User: What is the target, and where does the binder sit?

Advisor: It is a bacterial phytanoyl-CoA dioxygenase. The binder, a 64-residue miniprotein with three helices, sits against a surface of loops and short helical stretches. All structures and binding effects described here are computed, not measured.

User: The target sequence is: MKSIEAINKNSIGERNLSTIGEQSFRLNDRANGEPLRVLSEADWRFWRENGYIVIKQAIDGAHADRLQKLMWEFEEMDPADPSTWYPPLKSQLRKTELSFNAGMIELYNHQYLWDARQTPRVHQAFADVWGTEKLWVSIDRMNFNLPPEPGFVFKSFMHWDYDPDTDPQNVQGVLAVNDQLDEEVGGFVCVPELYRNYAEWRREQPDNWDWYRPDVSEFQFVNVYLAKGDLLIFNSKLCHGIRQNKSKDKVRLAQYISMMPAREENQALRDWRIRSWSERLAPEGYSLHGDPRNWEQTKYRRAVLTALGEKLLGLSPWQE

The starting binder is: DPLFEWLKEYLRIRVKFLPDSSEDTLDRIVQLLRRDGESDEYIENIRKAYKEIVEEVVEEAERQ

Predicted structure:
């Protein structure tokens, strides 16, 4: 029987249509003299040394509150009644991403998600880490991290999303939709010491090491705490994981937002991105069936974009 | 069986686009099926379908 290890990851993983994908463009290039817009010089040094940065109040609290209400509405769950959070799978087929993919929600193009994507402060933070304003934004989804059910065995592991030996040029963003300051609700954890010392540490590893689930137990882990409205940005070369939500009845809510240099020469990708926004389509390869209720097409409306939002989508070109 | 077909299609997508984590996804599915009281036979049929999906996806990748 053939094993999953024989699958060429690059051949298969390149179908992630909600992101720009792997790029030859170089992250952290400030040779062009672009000023920092949101990061202070101290913030920039922290980012360079640790592989992540927290942008305080990237969106305001009222916006975060609207995102929270949207999340509870969309999943048809009651924040005051935890018994509504865990229906049997047969009764709620549309919740398989919530149940099986770490709390992911099948909502992609709602106005409130686009309002976060097209927030100037969010764009400027990504422009700082890339060294260019000419970016496209991910059409990604939200995360609904619920307390585990009794008897659930949580398996946390530190990982990279890309083989660090390939020098991946990506960042990911996590926008906190509620306060995630309590240790018991868990959250992002990472290994900045490994980020700083990767080359030396890597030479001590066998050639056939497991880059996806490395043995990093020798390092001290750093827990990242986010207040409502904060944006975490992290470098794809930062080894990271998620601490378990150990609370009885508290949730951790987030929107994933990433930005990458625009690939305006890629007409097929640009056309797909415009279609996703215009027709409220789930990205191919992200979700099998999306929302069978079709609420993005029926209950909700096409998001209205600002001039910035049109450029971040690829509807309008970035001008010189 | 709508649930079974839904889970198969979901696993196919995971194997195709996120192969490094697809076994973890299968394990989570099994855990939830047990929580919901599904039979050992139902669960074994899901595991069998996963193996077939992996074979199919690997064969497709090798033809590329």
């Amino acid at each position: 029987m053939k094993s999953i290890e024989a699958i060429n990851k690059n051949s298969i993983g390149e179908r992630n249509l909600s992101t720009i994908g792997e790029q030859s463009f170089r992250l952290n290039d400030r040779a062009n003299g672009e000023p920092l817009r949101v990061l202070s010089e101290a913030d920039w040094r922290f980012w360079r040394e640790n592989g992540y940065i927290v942008i305080k109040q990237a969106i305001d609290g009222a916006h975060a509150d609207r995102l929270q209400k949207l999340m509870w509405e969309f999943e048809e769950m009651d924040p005051a009644d935890p018994s509504t959070w865990y229906p049997p799978l047969k009764s709620q087929l549309r919740k398989t991403e919530l149940s099986f993919n770490a709390g992911m929600i099948e909502l992609y193009n709602h106005q409130y998600l686009w309002d976060a994507r097209q927030t100037p402060r969010v764009h400027q933070a990504f422009a700082d880490v890339w060294g260019t304003e000419k970016l496209w934004v991910s059409i990604d989804r939200m995360n609904f991290n619920l307390p585990p059910e009794p008897g659930f065995v949580f398996k946390s592991f530190m990982h990279w999303d890309y083989d660090p030996d390939t020098d991946p040029q990506n960042v990911q963003g996590v926008l906190a939709v509620n306060d995630q300051l309590d240790e018991e609700v868990g959250g992002f954890v990472c290994v900045p010491e490994l980020y700083r010392n990767y080359a030396e540490w890597r030479r001590e590893q066998p050639d056939n090491w497991d880059w996806y689930r490395p043995d990093v137990s020798e390092f001290q882990f750093v827990n990242v705490y986010l207040a409502k409205g904060d944006l975490l940005i992290f470098n794809s070369k930062l080894c990271h994981g998620i601490r378990q939500n150990k609370s009885k009845d508290k949730v951790r809510l987030a929107q994933y937002i990433s930005m990458m240099p625009a690939r305006e020469e890629n007409q097929a990708l640009r056309d797909w991105r415009i279609r996703s926004w215009s027709e409220r389509l789930a990205p191919e390869g992200y979700s099998l069936h999306g929302d069978p209720r079709n609420w993005e097409q029926t209950k909700y409306r096409r998001a209205v974009l600002t001039a910035l939002g049109e450029k971040l989508l690829g509807l309008s070109p970035w001008q010189e | 069986d709508p649930l079974f077909e839904w889970l198969k299609e979901y696993l196919r997508i995971r194997v195709k686009f996120l192969p490094d984590s697809s076994e973890d996804t299968l394990d989570r599915i099994v855990q939830l099926l047990r929580r919901d009281g599904e039979s050992d036979e139902y669960i074994e049929n899901i595991r069998k379908a996963y193996k077939e999906i992996v074979e199919e996806v690997v064969e497709e990748a090798e033809r590329q």

What does Trp6→His/Leu7→Ile do?

Advisor: In the binder's first helix, Trp6 hydrogen-bonds to target Thr96 and the Leu93 backbone and touches His289 and Pro292, while Leu7 meets target Phe100. The pair is predicted to improve binding and becomes the working design. His6 hydrogen-bonds to target Thr96 and His289, and Ile7 keeps the Phe100 contact. A smaller, polar ring may suit these polar neighbours, though neither edit is tested alone.

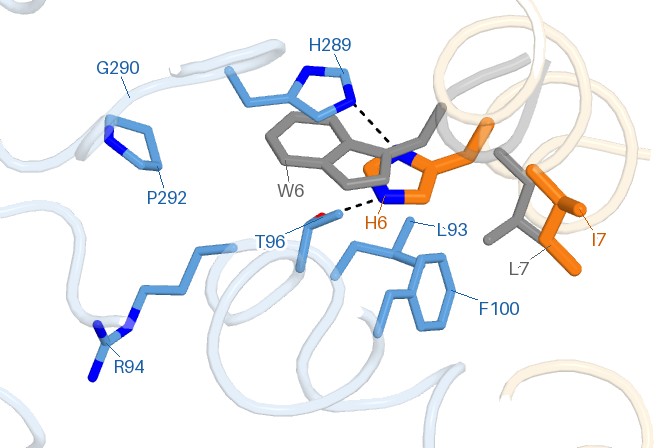
Trp6→His/Leu7→Ile near target Thr96, Phe100 and His289, with old side chains gray, new ones orange and target residues blue. Only one of the repeated predictions is pictured each time, with dashes for its possible hydrogen bonds; a bond that most other predictions lack is treated as absent in the text.

User: And Asp27→Glu?

Advisor: Asp27, in the second helix, forms a salt bridge with target Lys155. Predicted binding is about the same, so Asp stays. Glu27 finds no steady partner, suggesting that the bridge contributes little.

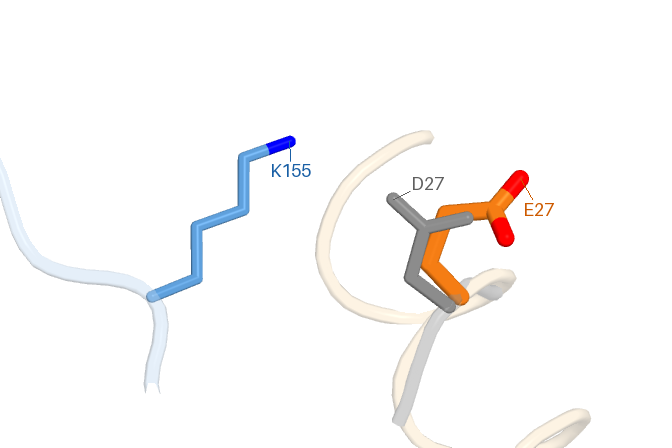
Asp27→Glu beside target Lys155.

User: What about Asp36→Trp?

Advisor: Asp36, further along that helix, touches target Pro88 and hydrogen-bonds to the Leu89 backbone. This edit is predicted to impair binding and is dropped. Trp36 reaches target Leu89 and Phe100, but the hydrogen bond disappears, as does binder Arg35's bond to the target Pro87 backbone. Hydrophobic bulk apparently cannot replace them.

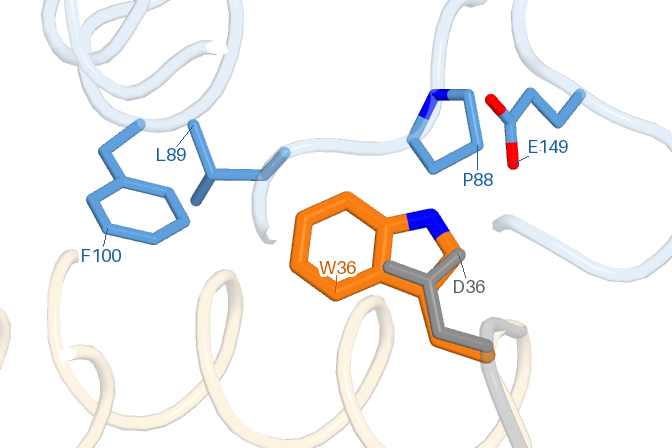
Asp36→Trp with target Pro88, Leu89 and Phe100.

User: How does Arg14→Asp/Glu38→Lys fare?

Advisor: First-helix Arg14 hydrogen-bonds to target Asn101, and loop residue Glu38 pairs with target Lys90. Reversing both charges is predicted to impair binding, so neither edit is kept. Asp14 bonds to target His289 instead, Lys38 has no lasting contact, and binder Tyr10 loses its bond to target Glu97. Any of the lost interactions could matter.

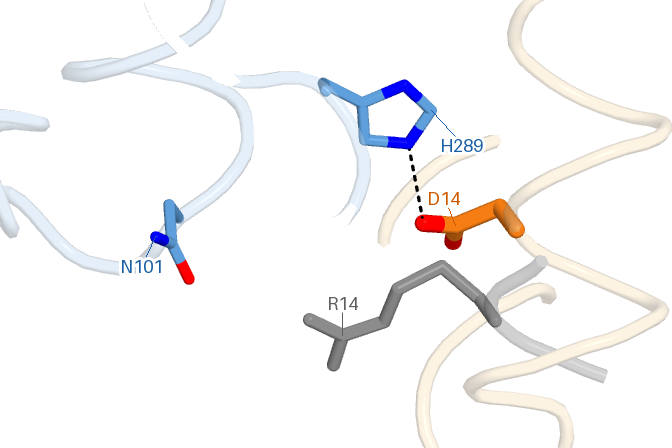
Arg14→Asp with target Asn101 and His289.

User: What happens with Leu33→Val?

Advisor: Leu33, in the second helix, only grazes target Leu89. Predicted binding holds level, and Leu stays. Although the binder shifts, Val33 makes the same marginal contact.

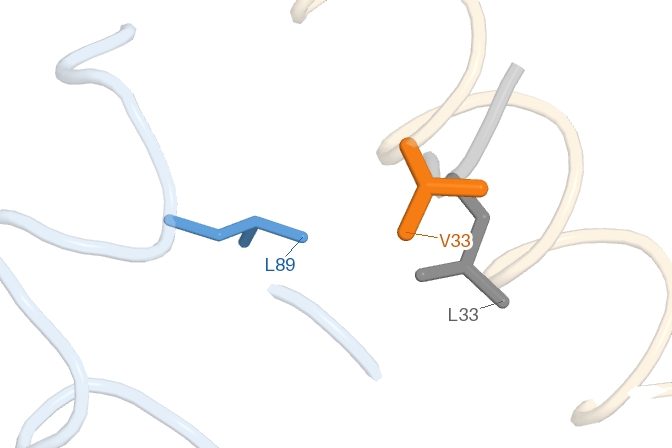
Leu33→Val beside target Leu89.

User: And Leu33→Ala?

Advisor: This trims the same neighbour of target Leu89 further. The prediction again hardly moves, leaving the working design unchanged. Ala33 still brushes Leu89, so size seems unimportant over this range.

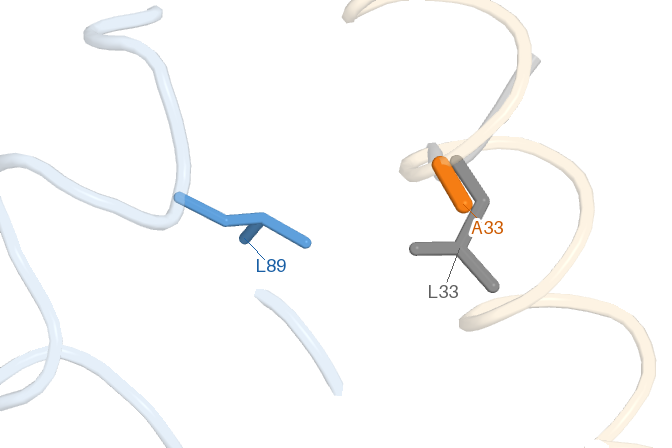
Leu33→Ala beside target Leu89.

User: What about Arg14→Tyr/Ser22→Glu?

Advisor: Arg14 bonds to target Asn101, while second-helix Ser22 skims target Ile4. The variant is predicted to impair binding and is set aside. Tyr14 scarcely reaches target Asn8, and Glu22 has no steady partner. The binder shifts and its Tyr10 loses target Glu97, a plausible cost that cannot be assigned to either edit.

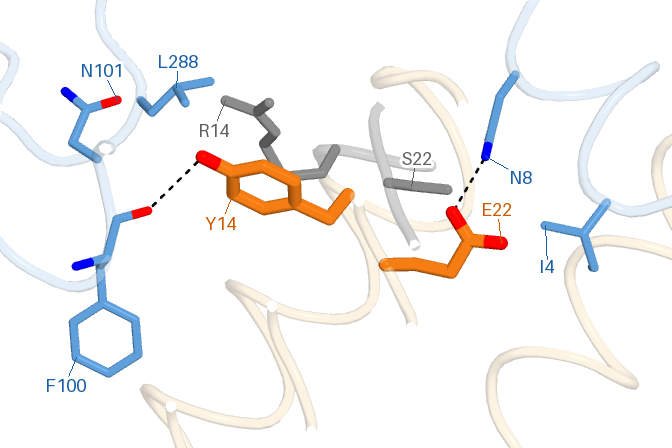
Arg14→Tyr/Ser22→Glu with target Ile4, Asn8 and Asn101.

User: And Arg14→Lys/Leu18→Asn?

Advisor: Besides Arg14's bond to target Asn101, this involves loop residue Leu18, which rests against target Arg15. Binding is predicted to stay similar, and neither edit carries forward. Lys14 only grazes Asn101, and Asn18 makes no stable contact, so both original interactions look dispensable.

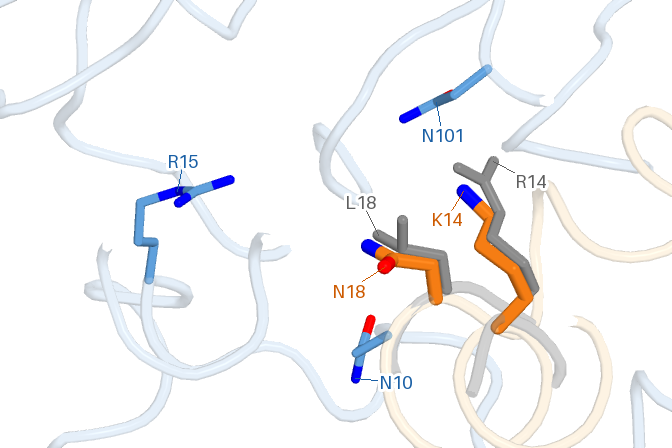
Arg14→Lys/Leu18→Asn near target Arg15 and Asn101.

User: What does Ile13→Phe do?

Advisor: Ile13, in the first helix, touches target Leu288. The edit is predicted to improve binding and joins the working design. Phe13 lies across target Gly285, Tyr286, Ser287 and Leu288; its flat ring probably covers this loop better than a branched chain can.

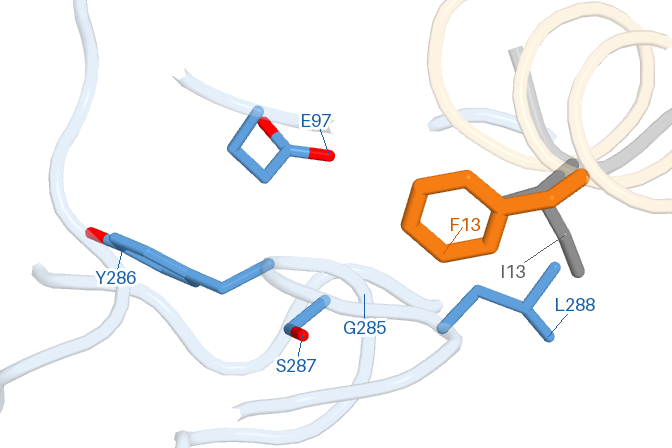
Ile13→Phe against target Gly285 through Leu288.

User: How about Asp20→Glu/Asp27→Asn?

Advisor: Loop residue Asp20 touches target Tyr212, and Asp27 pairs with target Lys155. Little change in binding is predicted, so both aspartates remain. The replacements keep only glancing contacts, again suggesting that the Lys155 bridge is expendable.

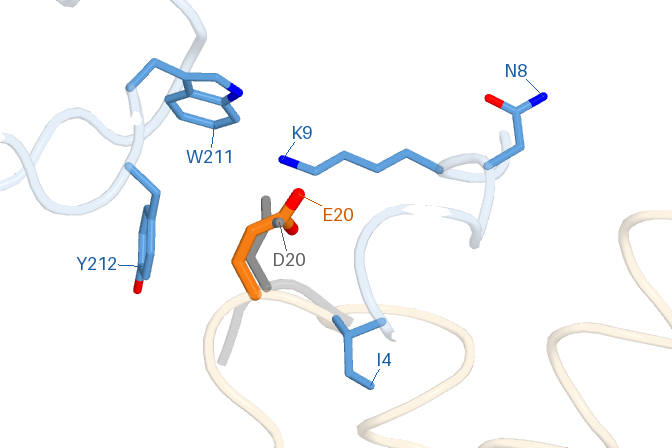
Asp20→Glu near target Lys9 and Tyr212.

User: And Tyr10→Ile?

Advisor: First-helix Tyr10 nestles against target Thr96, Glu97 and Phe100, hydrogen-bonding to Glu97. Replacing it is predicted to impair binding severely, so Tyr stays. Ile10 still touches Thr96 and Phe100 but loses Glu97, and binder Ile7 parts from target Phe100. The site likely favors both the ring's reach and its hydroxyl.

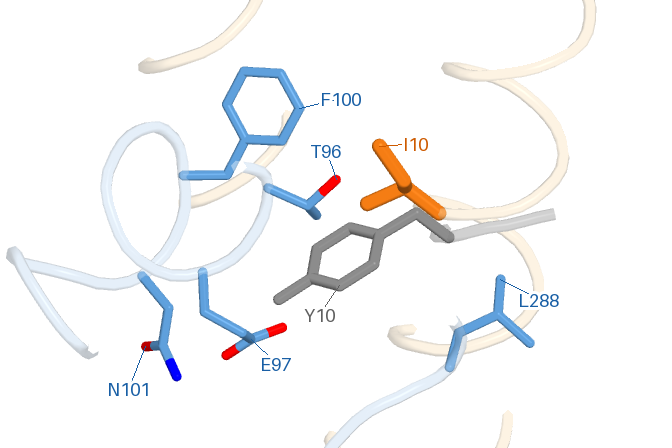
Tyr10→Ile among target Thr96, Glu97 and Phe100.

User: What about Asp20→Asn?

Advisor: Asp20 lies against target Tyr212. Removing its charge leaves predicted binding essentially unchanged, and the edit is not adopted. Asn20 keeps that contact and adds a hydrogen bond to target Asn8, which may merely replace one to water.

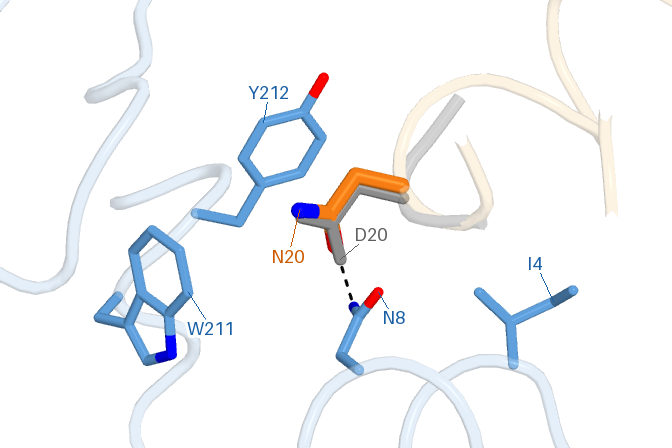
Asp20→Asn with target Asn8 and Tyr212.

User: How does Phe13→Trp compare?

Advisor: Phe13 spans target Gly285 through Leu288. The variant is predicted to bind about equally well, so Phe remains. Trp13 covers the same stretch except Gly285; the larger ring seems to fit without adding anything useful.

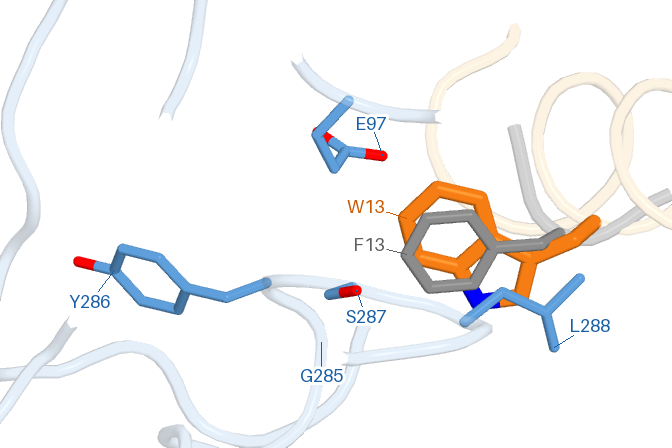
Phe13→Trp beside target Tyr286, Ser287 and Leu288.

User: And Leu18→Arg?

Advisor: In the current working design, Leu18 has no steady target contact. Arg is predicted to improve binding and is carried forward. It leans on target Ile12 and hydrogen-bonds to the Gly285 backbone. Its long chain and hydrogen-donating tip probably provide reach that Asn, in the earlier paired variant, lacks.

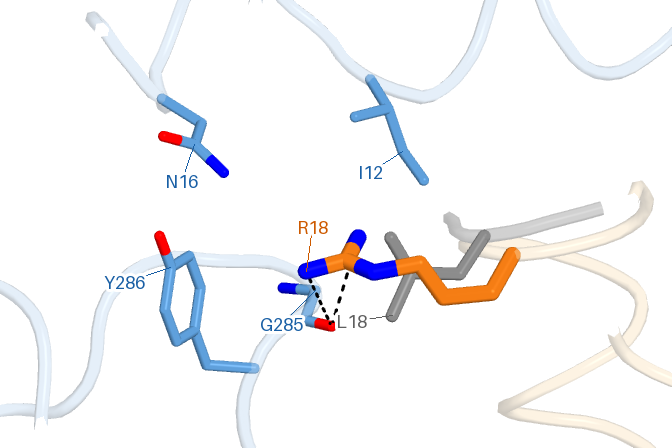
Leu18→Arg with target Ile12 and Gly285.

User: What happens with Arg35→Ile/Asp36→Gln?

Advisor: Second-helix Arg35 forms a salt bridge with target Glu149, bonds to the Pro87 backbone and touches Phe152. Asp36 meets target Pro88 and the Leu89 backbone. Together the edits are predicted to improve binding, and both enter the working design. Ile35 sits against target Gly151 and Phe152, while Gln36 adds packing against target Leu89 and, unlike Trp, preserves the backbone bond. The packing may outweigh the lost polar contacts, but each edit's share is unknown.

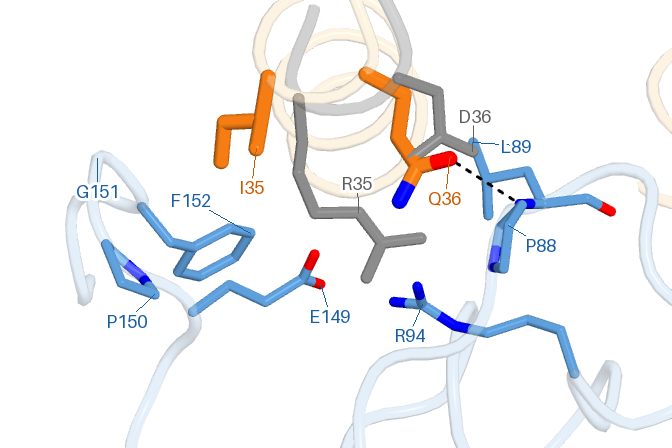
Arg35→Ile/Asp36→Gln near target Pro88, Leu89, Glu149 and Phe152.

User: What about Phe13→Ser?

Advisor: Phe13 still covers target Gly285 through Leu288. Ser is predicted to impair binding and is not kept. It touches only Leu288, as Ile does, supporting the idea that loop coverage matters.

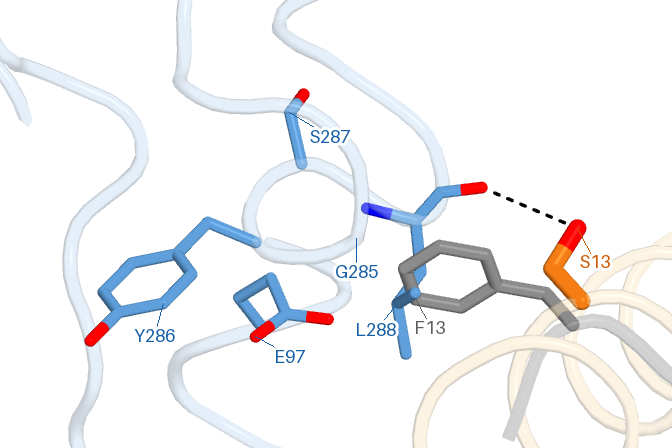
Phe13→Ser beside target Gly285 through Leu288.

User: And Phe13→Tyr/Gln31→Tyr?

Advisor: Phe13 lies on that same loop, while second-helix Gln31 touches target Phe152 and Val153, bonding to the latter's backbone. The combination is predicted to impair binding greatly and is discarded. Tyr13 bonds to the target backbone at Gly285 and Ser287 but loses packing against Gly285 and Tyr286. Tyr31 trades target Val153 for Gly151 and a bond to the Phe152 backbone. Disturbed packing at either position could be responsible.

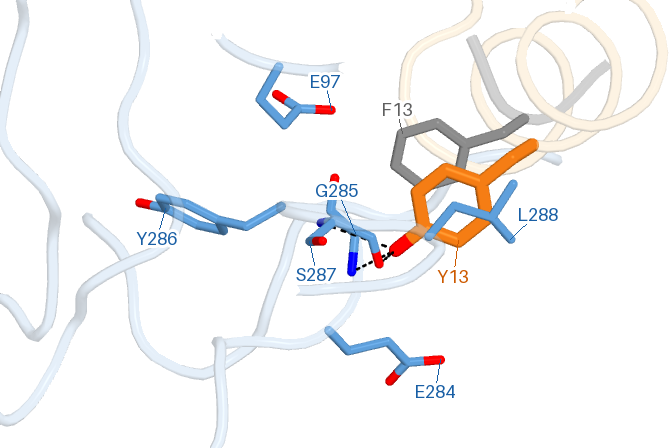
Phe13→Tyr with target Gly285, Tyr286 and Ser287.

User: Which design is best overall?

Advisor: The one carrying Trp6→His/Leu7→Ile/Ile13→Phe/Leu18→Arg/Arg35→Ile/Asp36→Gln. It is predicted to bind far better than the start, with a confidently modelled interface.

Its sequence is: DPLFEHIKEYLRFRVKFRPDSSEDTLDRIVQLLRIQGESDEYIENIRKAYKEIVEEVVEEAERQ

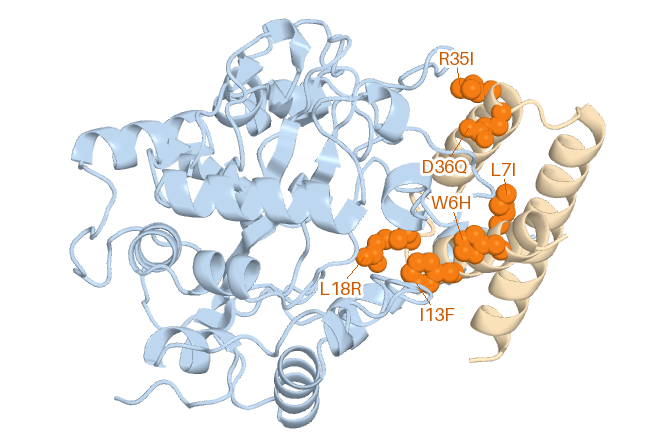
The final complex, with the target pale blue, the binder pale orange and side chains that differ from the start as orange spheres.

User: What does this target want from a binder?

Advisor: The predictions favor two aromatic anchors on the first helix: Tyr10, bonding to target Glu97 beside Phe100, and Phe or Trp at 13, covering target Gly285 through Leu288. They also favor Arg18, which reaches that loop's backbone. Paired edits support His6 with Ile7 near target Thr96 and Phe100, and hydrophobic Ile35 on target Phe152 together with Gln36 bonding to target Leu89.

Binder positions 20, 27 and 33 tolerate the substitutions tried. The predictions disfavor Ile at 10, smaller nonaromatic residues at 13, and bulk at 36 that sacrifices the backbone bond. They also disfavor reversing the charges at 14 and 38 together, Tyr14 with Glu22, and Tyr13 with Tyr31.